Biochemist: This site on an SRPBCC family protein from Actinomycetota mixes oily side chains with polar backbone. How does an antibody Fv bury the former while satisfying the hydrogen bonds of the latter?

The target is: MARITVSIELPATPARVWEVVEPIENHTEWMADAVAIRFVNEQRRGVGTKFLCDTKVGPIRLTDHMEITAWEPERVMGVTHTGVVTGTGQFTIEPAATAGHSKFTWSEELHFPWWLGGAIGEVVGGSLVMKTIWRRNLKKLRALFL

The starting Fv is: VH: QVQLQESGPGLVKPSETLSLTCTVSGFSVSSYLLHWVRQAPGKGLEWLGVIESNGNTHYNTPFTSRLTISVDTSKNQFSLKLSSVTAADTAVYYCARHGITFISHWGQGTLVTVSS VL: EIVLTQSPDFQSVTPKEKVTITCRASQSEHNVMHWYQQKPDQSPKLLIKWTDTLESGIPSRFSGSGSGTDFTLTINSLEAEDAATYYCQQVSPDTLTFGQGTKLEIK

In silico complex, binder last:
């Protein structure tokens, strides 16, 4: 199991940050590893929303199967992975110490299939790769507010 | 230099256990996932299974009841046992080293004939 | 379980021709394909990994492409030494799967 927690300060209020991240289909604009997002049915928002995310990390391409498990406007969006990669992820939005700013935190726990390196790959390589990807994603998210 | 070499009996009687060993050099069996693949004469490649460095195994569905893959880190070897063999198990058996989603290195292969 | 179907099963080819081999996956969950070359009486050899990346030492006349369920291996200007059987390969949740093979012979 690979686990990460990363944070960034955004120069925007929690309401403004939520306005940017609430449209799930737009996550490809700041998540560099997300190539496409495809909804499974008509639901687009809220708990129970199911979608596929075509993910590319270097030469590796996977389709993640995602379901929203937490949805608290301006505060939390949580997901579960139900495909070949399993686990959970969430972001939280909190007011920062600087007025009008937010602290955006992403946390994630994933199990990767054995053909991505097995248990050793999850401990040694998986967490480092996930942290590198999410630090880049958070910088791209921040750029949307500058 | 990465090398893998299969060894074991070339002839096995029906209903007995086929047993092969792969000796590797240029890397440690404890650092890589390791595969067995076979090829019946004139036929295609058939993946049998893989062993992780922690001893966990993953077997192709038809072989789950008959196949055992194990590793011996002190000898830098891993092995295959296939029980209750029939003529259908006659094949060239390859050991191989895992790459991320692919097989990076192959042994020379050893023919095992199942015959009375 | 993923089934990989190669086409053609067999092809008689002339040197310097362009040759295309296809591999179709029954499911599209894993959008990469790997290719192996096996010459007569030899072990398979990794040729192309991650759909389009040549393994070190592989001549540039080989290339790979594709996405979703449809992938191709192309040999631009075939040479006599390319007579071999070619296999595609993909992973699925619990298994690793090969295509049935495509045999190329020189005529």
């Amino acid at each position: 199991m690979a686990r990460i927690t990363v944070s960034i300060e955004l120069p925007a209020t929690p309401a403004r940050v939520w306005e940017v991240v609430e449209p799930i289909e737009n996550h490809t604009e700041w998540m560099a590893d997300a190539v496409a997002i495809r909804f499974v049915n008509e639901q687009r928002r809220g708990v129970g929303t199911k979608f596929l995310c075509d993910t590319k990390v270097g030469p590796i391409r996977l389709t993640d199967h995602m379901e929203i498990t937490a949805w608290e406007p301006e505060r939390v969006m949580g997901v579960t992975h139900t495909g070949v990669v399993t686990g959970t992820g969430q972001f939280t939005i909190e007011p920062a110490a600087t007025a009008g700013h937010s602290k955006f935190t992403w946390s994630e726990e994933l199990h990767f299939p054995w053909w991505l390196g097995g248990a050793i790959g999850e401990v040694v390589g998986g967490s480092l790769v996930m942290k590198t990807i999410w630090r880049r994603n958070l910088k791209k998210l921040r750029a949307l507010f500058l | 230099q990465v090398q893998l070499q299969e060894s074991g009996p070339g002839l096995v009687k029906p209903s007995e256990t086929l047993s092969l060993t792969c000796t590797v050099s240029g890397f440690s069996v404890s650092s890589y996932l390791l595969h067995w693949v076979r090829q019946a004469p004139g036929k295609g490649l058939e993946w049998l299974g893989v062993i992780e460095s922690n001893g966990n195994t993953h077997y192709n569905t038809p072989f789950t009841s008959r196949l055992t893959i194990s590793v011996d880190t002190s000898k830098n070897q891993f092995s295959l046992k296939l029980s209750s063999v029939t003529a259908a198990d006659t094949a060239v058996y390859y050991c191989a080293r895992h790459g991320i989603t692919f097989i990076s290195h192959w042994g020379q292969g050893t023919l095992v004939t199942v015959s009375s | 379980e993923i089934v990989l179907t190669q086409s053609p099963d067999f092809q008689s080819v002339t040197p310097k021709e362009k040759v295309t081999i296809t591999c179709r996956a029954s499911q599209s969950e894993h959008n990469v394909m790997h290719w192996y070359q096996q010459k007569p009486d030899q072990s398979p050899k990794l040729l192309i990994k991650w759909t389009d990346t040549l393994e070190s030492g592989i001549p540039s006349r080989f290339s790979g492409s594709g996405s979703g369920t449809d992938f191709t291996l192309t040999i631009n200007s075939l040479e006599a030494e390319d007579a071999a059987t070619y296999y595609c390969q993909q992973v699925s949740p619990d298994t690793l799967t090969f295509g049935q093979g495509t045999k190329l012979e020189i005529k």

Structural biologist: Every structure and outcome here comes from computation, not measurement. H: and L: mark the binder's heavy and light chains, each numbered sequentially; unprefixed residues are the target's. The parent is the best design so far.

Biochemist: L:Ser92 hydrogen-bonds to Trp115 through its backbone, L:Thr95 grazes Trp114 and Trp115, and L:Leu96 brushes Trp114. Does L:S92P/T95R/L96Q enhance binding?

Structural biologist: No, it greatly reduces predicted binding, and no reliable pose emerges. Proline may distort the loop, but the three effects are inseparable.

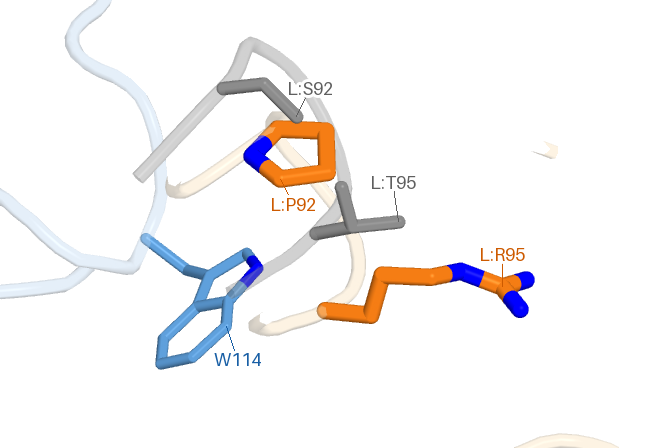
L:S92P/T95R beside Trp114, with old side chains gray, new ones orange and target residues blue. The close-ups each come from a single predicted structure, whose polar contacts are dashed; only those that persist from model to model count as bonds in the text.

Biochemist: H:His98 touches both tryptophans and bonds to Trp115's backbone, H:Ile100 meets Ile60 and Leu116, and L:Pro93 meets Val84. How does H:H98Y/H:I100L/L:P93S fare against the parent?

Structural biologist: It fares worse in the prediction. Its placement is too uncertain for contacts to explain why.

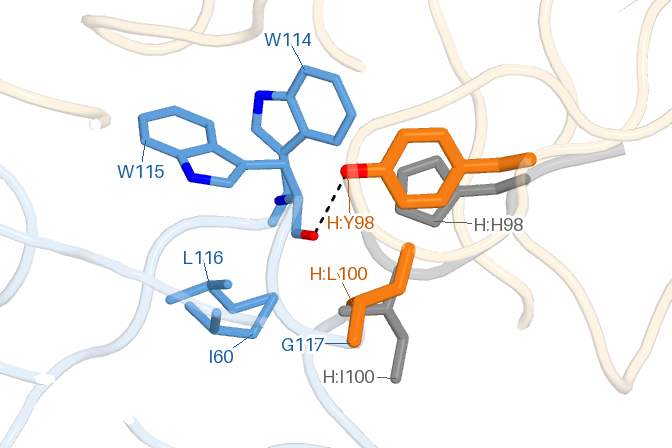
H:H98Y/I100L with Ile60, Trp114, Trp115 and Leu116.

Biochemist: H:Leu33 rests against Trp114 and Gly117, L:Ser28 skims Thr63, and L:Trp50 covers Pro59 and Ile60. What does H:L33N/L:S28H/L:W50Y do to the strength of the complex?

Structural biologist: It weakens the modelled complex greatly, leaving no dependable pose. Shrinking two hydrophobic side chains may contribute.

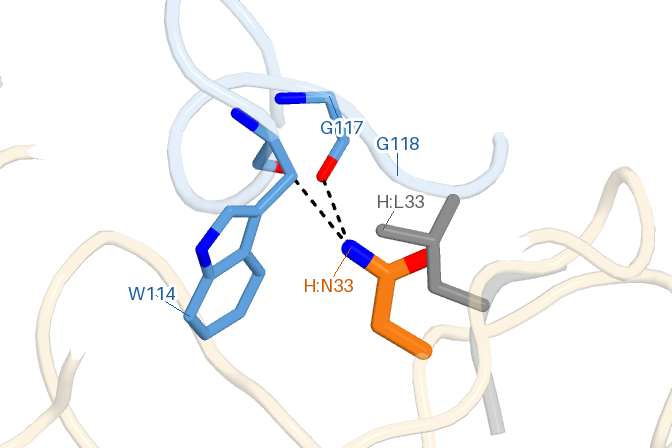
H:L33N with Trp114, Gly117 and Gly118.

Biochemist: L:Val91 contacts Trp115, L:Pro93 contacts Val84, and L:Asp94 just reaches Trp114. Would L:V91F/P93G/D94N leave binding unaffected?

Structural biologist: No, predicted binding drops sharply. Phenylalanine might crowd Trp115 and glycine loosen the loop, but there is no trustworthy structure to check.

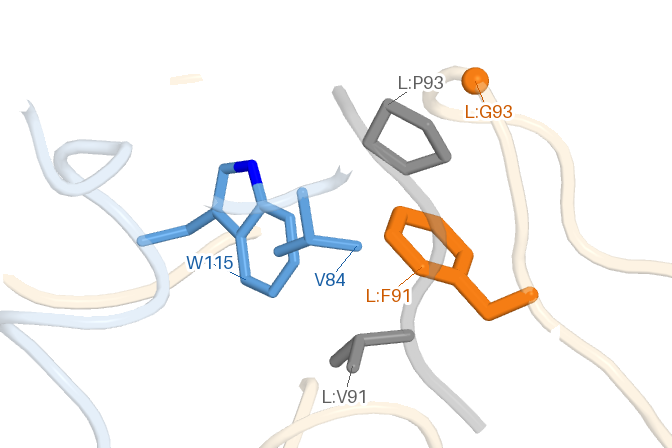
L:V91F/P93G with Val84 and Trp115.

Biochemist: Take H:Leu33 on Trp114 and Gly117, L:Trp50 on Pro59 and Ile60, and L:Pro93 on Val84. With H:L33K/L:W50Y/L:P93Y, does the binder become less sticky?

Structural biologist: Yes, far less sticky by prediction. The new contacts are uncertain, though a charge beside Trp114 could be costly to bury.

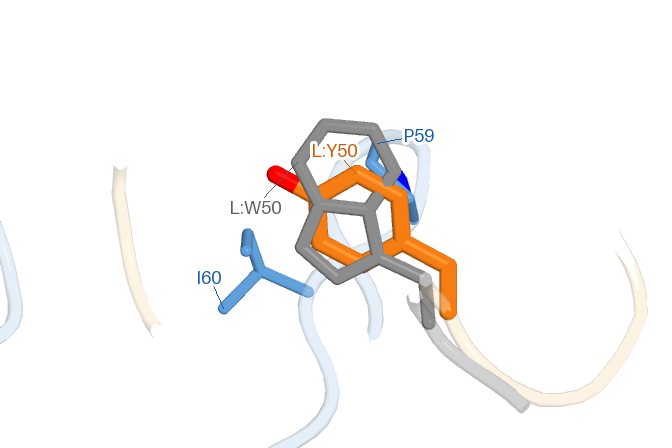
L:W50Y near Pro59 and Ile60, with the mutant laid onto the parent's pose.

Biochemist: Say we engineer L:P93K alone, replacing that proline against Val84. Gain, loss, or no real change?

Structural biologist: A predicted gain, and this becomes the parent. The backbones of L:Lys93 and L:Asp94 now bond to Trp115 and Trp114 respectively, while L:His30 trades Val84 for Leu62. Releasing proline's constraint may let the loop settle. Serine, glycine and tyrosine here come with other mutations, which could mask such a benefit.

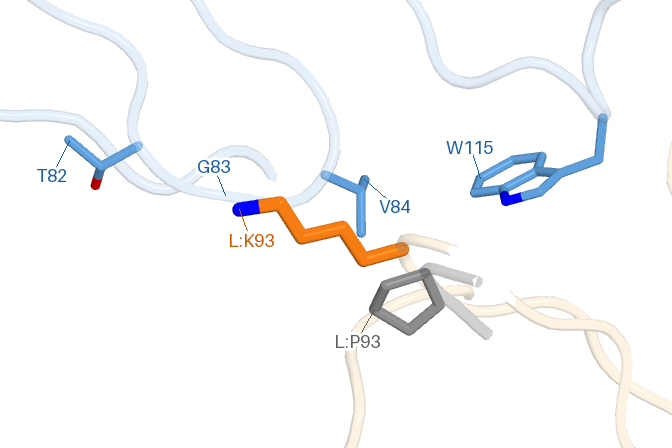
L:P93K with Thr82, Gly83, Val84 and Trp115.

Biochemist: H:Thr101, in CDR-H3, lies against Trp115, and their backbones share a hydrogen bond. Does H:T101Q enhance binding?

Structural biologist: No, it reduces computed binding. Glutamine still touches Trp115 and bonds to Arg61's backbone, but both it and L:Lys93 lose their bonds to Trp115. New light-chain contacts apparently cannot compensate.

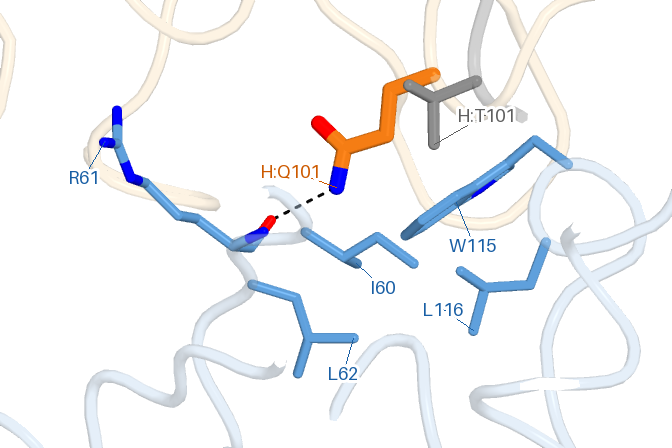
H:T101Q with Ile60, Arg61, Trp115 and Leu116.

Biochemist: How does H:T101M fare, replacing the same threonine on Trp115?

Structural biologist: It fares better in the prediction and is carried forward. Methionine preserves the Trp115 contact and backbone bond while reaching Ile60 and Leu116. A flexible, nonpolar chain probably suits this greasy patch better than glutamine's amide.

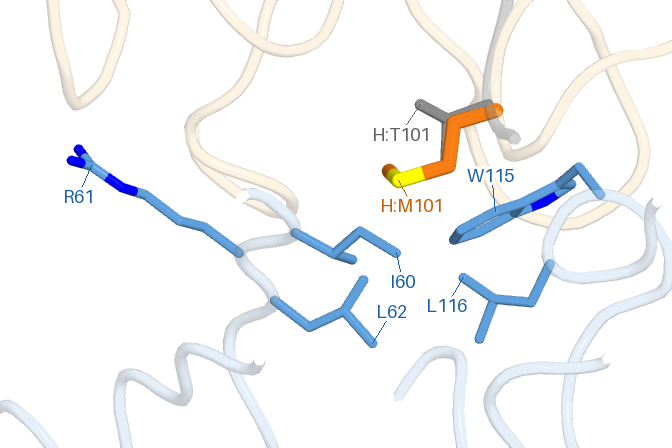
H:T101M with Ile60, Arg61, Trp115 and Leu116.

Biochemist: In CDR-L1, L:His30 now touches Leu62, Val84 and Trp115, while L:Asn31 meets Arg61 and bonds to Thr63. What does L:H30I/N31W do to the complex?

Structural biologist: It strengthens the modelled complex, so both mutations stay. L:Ile30 touches only Trp115. L:Trp31 spreads over Asp54, Arg61 and Leu62, pairs backbones with Arg61 and still bonds to Thr63; L:Glu29 also settles against His65. The broad indole plausibly covers these strands better, although neither mutation is isolated.

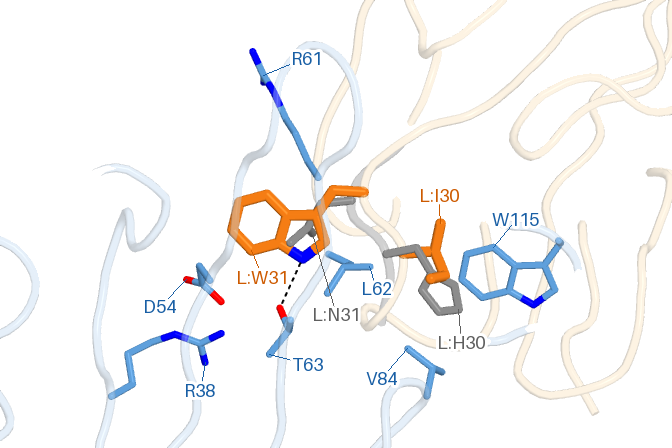
L:H30I/N31W with Asp54, Arg61, Leu62, Thr63 and Trp115.

Biochemist: H:Met101 spans Ile60, Trp115 and Leu116, with that backbone bond to Trp115. Is it true that H:M101L would leave binding unaffected?

Structural biologist: No, expected binding falls steeply. Leucine touches the same three residues, but its backbone bond disappears, as does L:Ser92's bond to Trp115. H:Ile100 loses Leu116, and L:Val32 loses Arg61. Leucine's branching probably displaces its neighbours, so hydrophobicity alone seems insufficient.

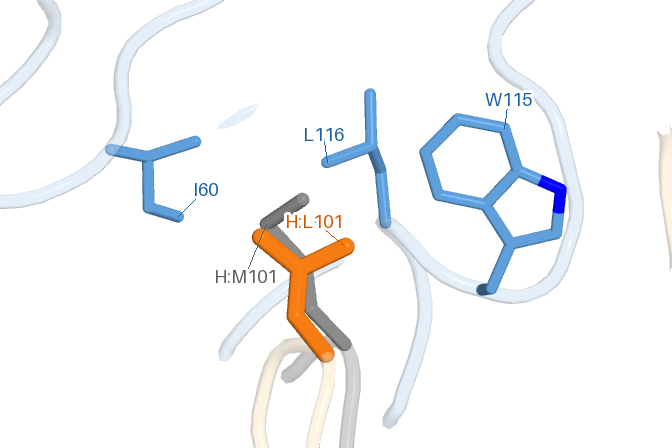
H:M101L with Ile60, Trp115 and Leu116.

Biochemist: H:Leu33 leans on Trp114; H:His98 contacts both tryptophans and bonds to the backbones of Trp115 and Gly117. Does H:L33N/H98A make the binder less sticky?

Structural biologist: Yes, it is predicted to be less sticky. H:Asn33 bonds to the backbones of Trp114 and Gly117, but H:Ala98 makes no lasting contact. Those new bonds seemingly cannot repay the lost packing and histidine bonds.

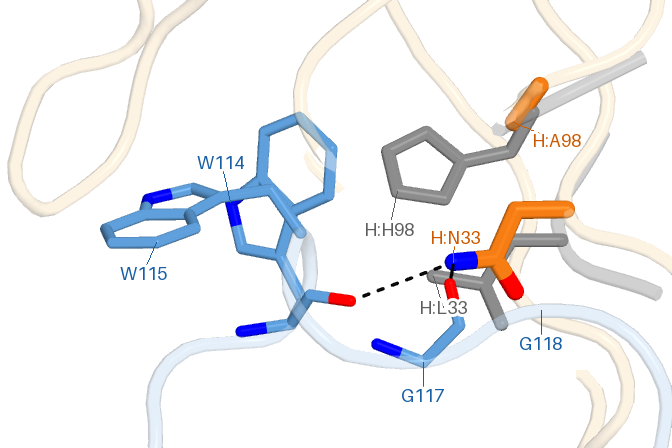
H:L33N/H98A with Trp114, Trp115 and Gly117.

Biochemist: L:Val91 sits against Trp115. Say we introduce L:V91I: gain, loss, or no real change?

Structural biologist: A computed loss. Isoleucine reaches both tryptophans, but H:Met101 loses Ile60, L:Glu29 stops resting on His65, and L:Trp31 loses its backbone bond to Arg61. Even one extra carbon may push the partners out of alignment.

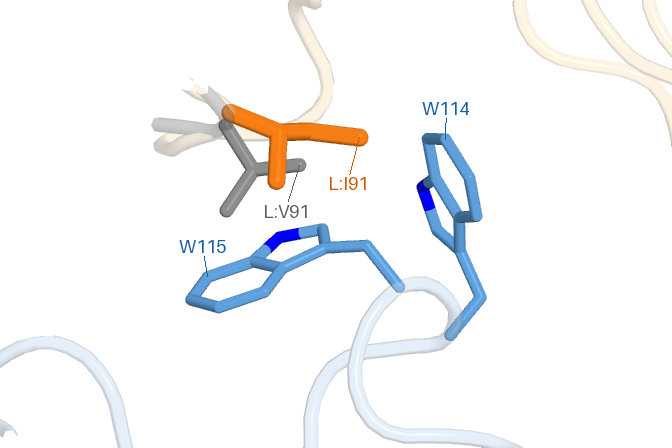
L:V91I with Trp114 and Trp115.

Biochemist: H:Ser30 has no stable contact, and H:Ile100 touches Leu116. L:Glu29 pairs backbones with Thr63, and both touches and bonds to His65. Does H:S30A/H:I100V/L:E29T enhance binding?

Structural biologist: Yes, it enhances predicted binding, and all three join the parent. H:Ala30 remains uninvolved, while H:Val100 meets Ile60 and Leu116. L:Thr29 keeps the Thr63 bond and exchanges His65 for Val84, and L:Trp31 adds a bond to Leu62's backbone. The smaller side chains may fit more closely, but none earns individual credit.

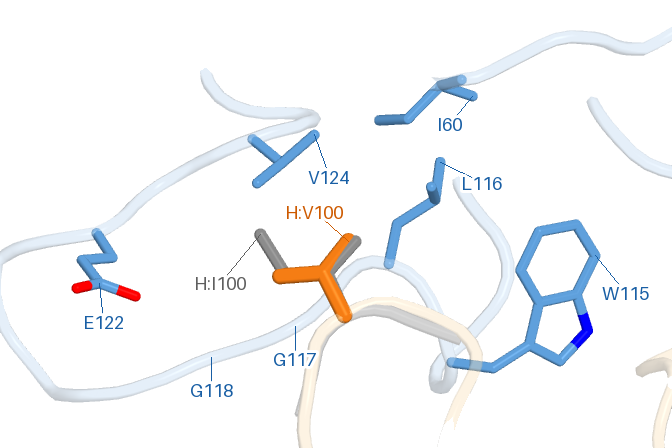
H:I100V with Ile60, Trp115, Leu116 and Val124.

Biochemist: H:His98 holds both tryptophans and nearby backbone, L:Thr29 meets Thr63 and Val84, and L:Trp31 engages Asp54 and Arg61 through Thr63. How does H:H98F/L:T29E/L:W31N fare?

Structural biologist: Far worse, as modelled. H:Phe98 touches both tryptophans but cannot supply histidine's hydrogen bonds. L:Glu29 regains His65, while L:Asn31 gives up Asp54 and Leu62. H:Val100 and H:Met101 both lose Leu116, and the latter also loses its Trp115 bond. The damage probably involves both loops.

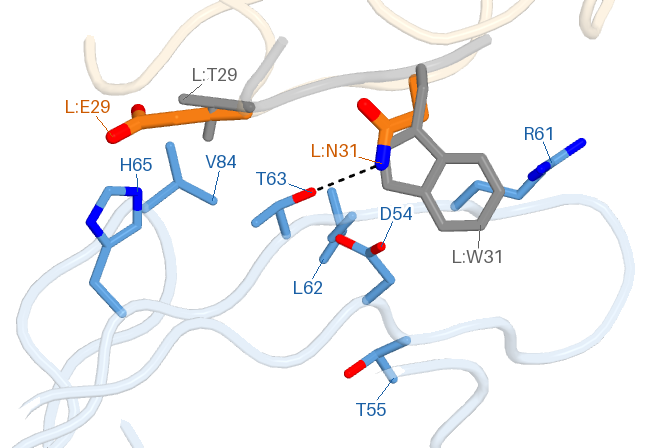
L:T29E/W31N with Asp54, Arg61, Leu62, Thr63, His65 and Val84.

Biochemist: H:Ser31, in CDR-H1, shares a backbone bond with Ile120. What does H:S31M do to the strength of the complex?

Structural biologist: Nothing notable in the prediction, so the parent stays. Methionine finds no consistent partner, and H:His98 loses its Gly117 bond, suggesting that these two bonds contribute little.

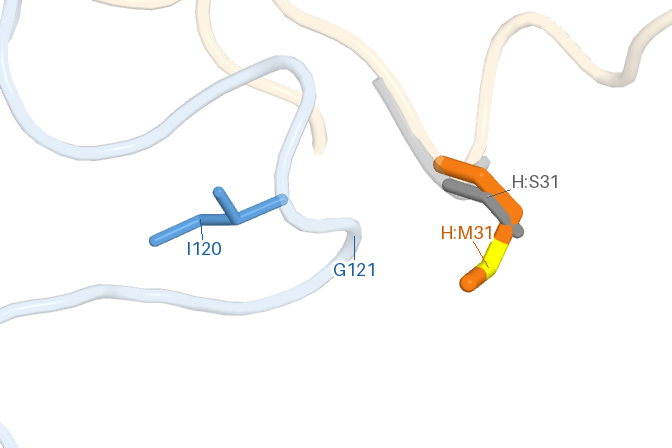
H:S31M with Ile120 and Gly121.

Biochemist: L:Thr29 pairs backbones with Thr63 and touches Val84. Would L:T29S leave binding unaffected?

Structural biologist: No, predicted binding drops. Serine keeps the backbone bond but loses Val84, so threonine's methyl group probably provides useful packing.

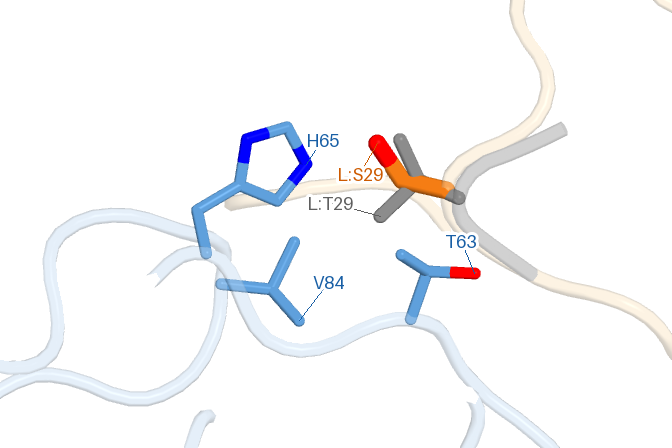
L:T29S with Thr63, His65 and Val84.

Biochemist: Which design ranks highest overall?

Structural biologist: The one carrying H:S30A/I100V/T101M and L:E29T/H30I/N31W/P93K. Its predicted binding is far better than the start's, and its interface is modelled with confidence.

Its sequence is: VH: QVQLQESGPGLVKPSETLSLTCTVSGFSVASYLLHWVRQAPGKGLEWLGVIESNGNTHYNTPFTSRLTISVDTSKNQFSLKLSSVTAADTAVYYCARHGVMFISHWGQGTLVTVSS VL: EIVLTQSPDFQSVTPKEKVTITCRASQSTIWVMHWYQQKPDQSPKLLIKWTDTLESGIPSRFSGSGSGTDFTLTINSLEAEDAATYYCQQVSKDTLTFGQGTKLEIK

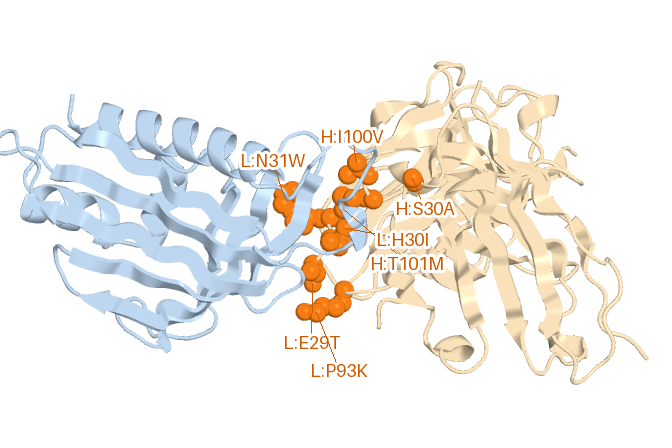
The whole final complex, with the target pale blue, the binder pale orange and side chains that differ from the start as orange spheres.

Biochemist: So what does this target want from a binder?

Structural biologist: The predictions favor enclosing Trp114 and Trp115 while preserving hydrogen bonds to them. H:Leu33, H:His35, H:Trp47, H:Val50 and H:His58 surround Trp114, and H:His98 offers both a ring and polar atoms. Opposite, they favor compact L:Val91 and lysine over proline at L:93, with the backbone of L:92 through L:94 bonding to the tryptophans.

For Ile60 and Leu116, they favor unbranched, nonpolar methionine at H:101, with valine beside it at H:100. Along the Arg61 to Thr63 strand, they favor backbone pairing, with broad L:Trp31 accompanied by L:Ile30, and L:Thr29 reaching Val84.

They disfavor leucine or glutamine at H:101, extra bulk at L:91 and serine at L:29. Replacing H:Leu33, H:His98 or L:Trp50 also looks risky, though that evidence comes only from combined mutations. In these models, an added contact rarely pays if it disturbs the bonds around Trp115 or Arg61.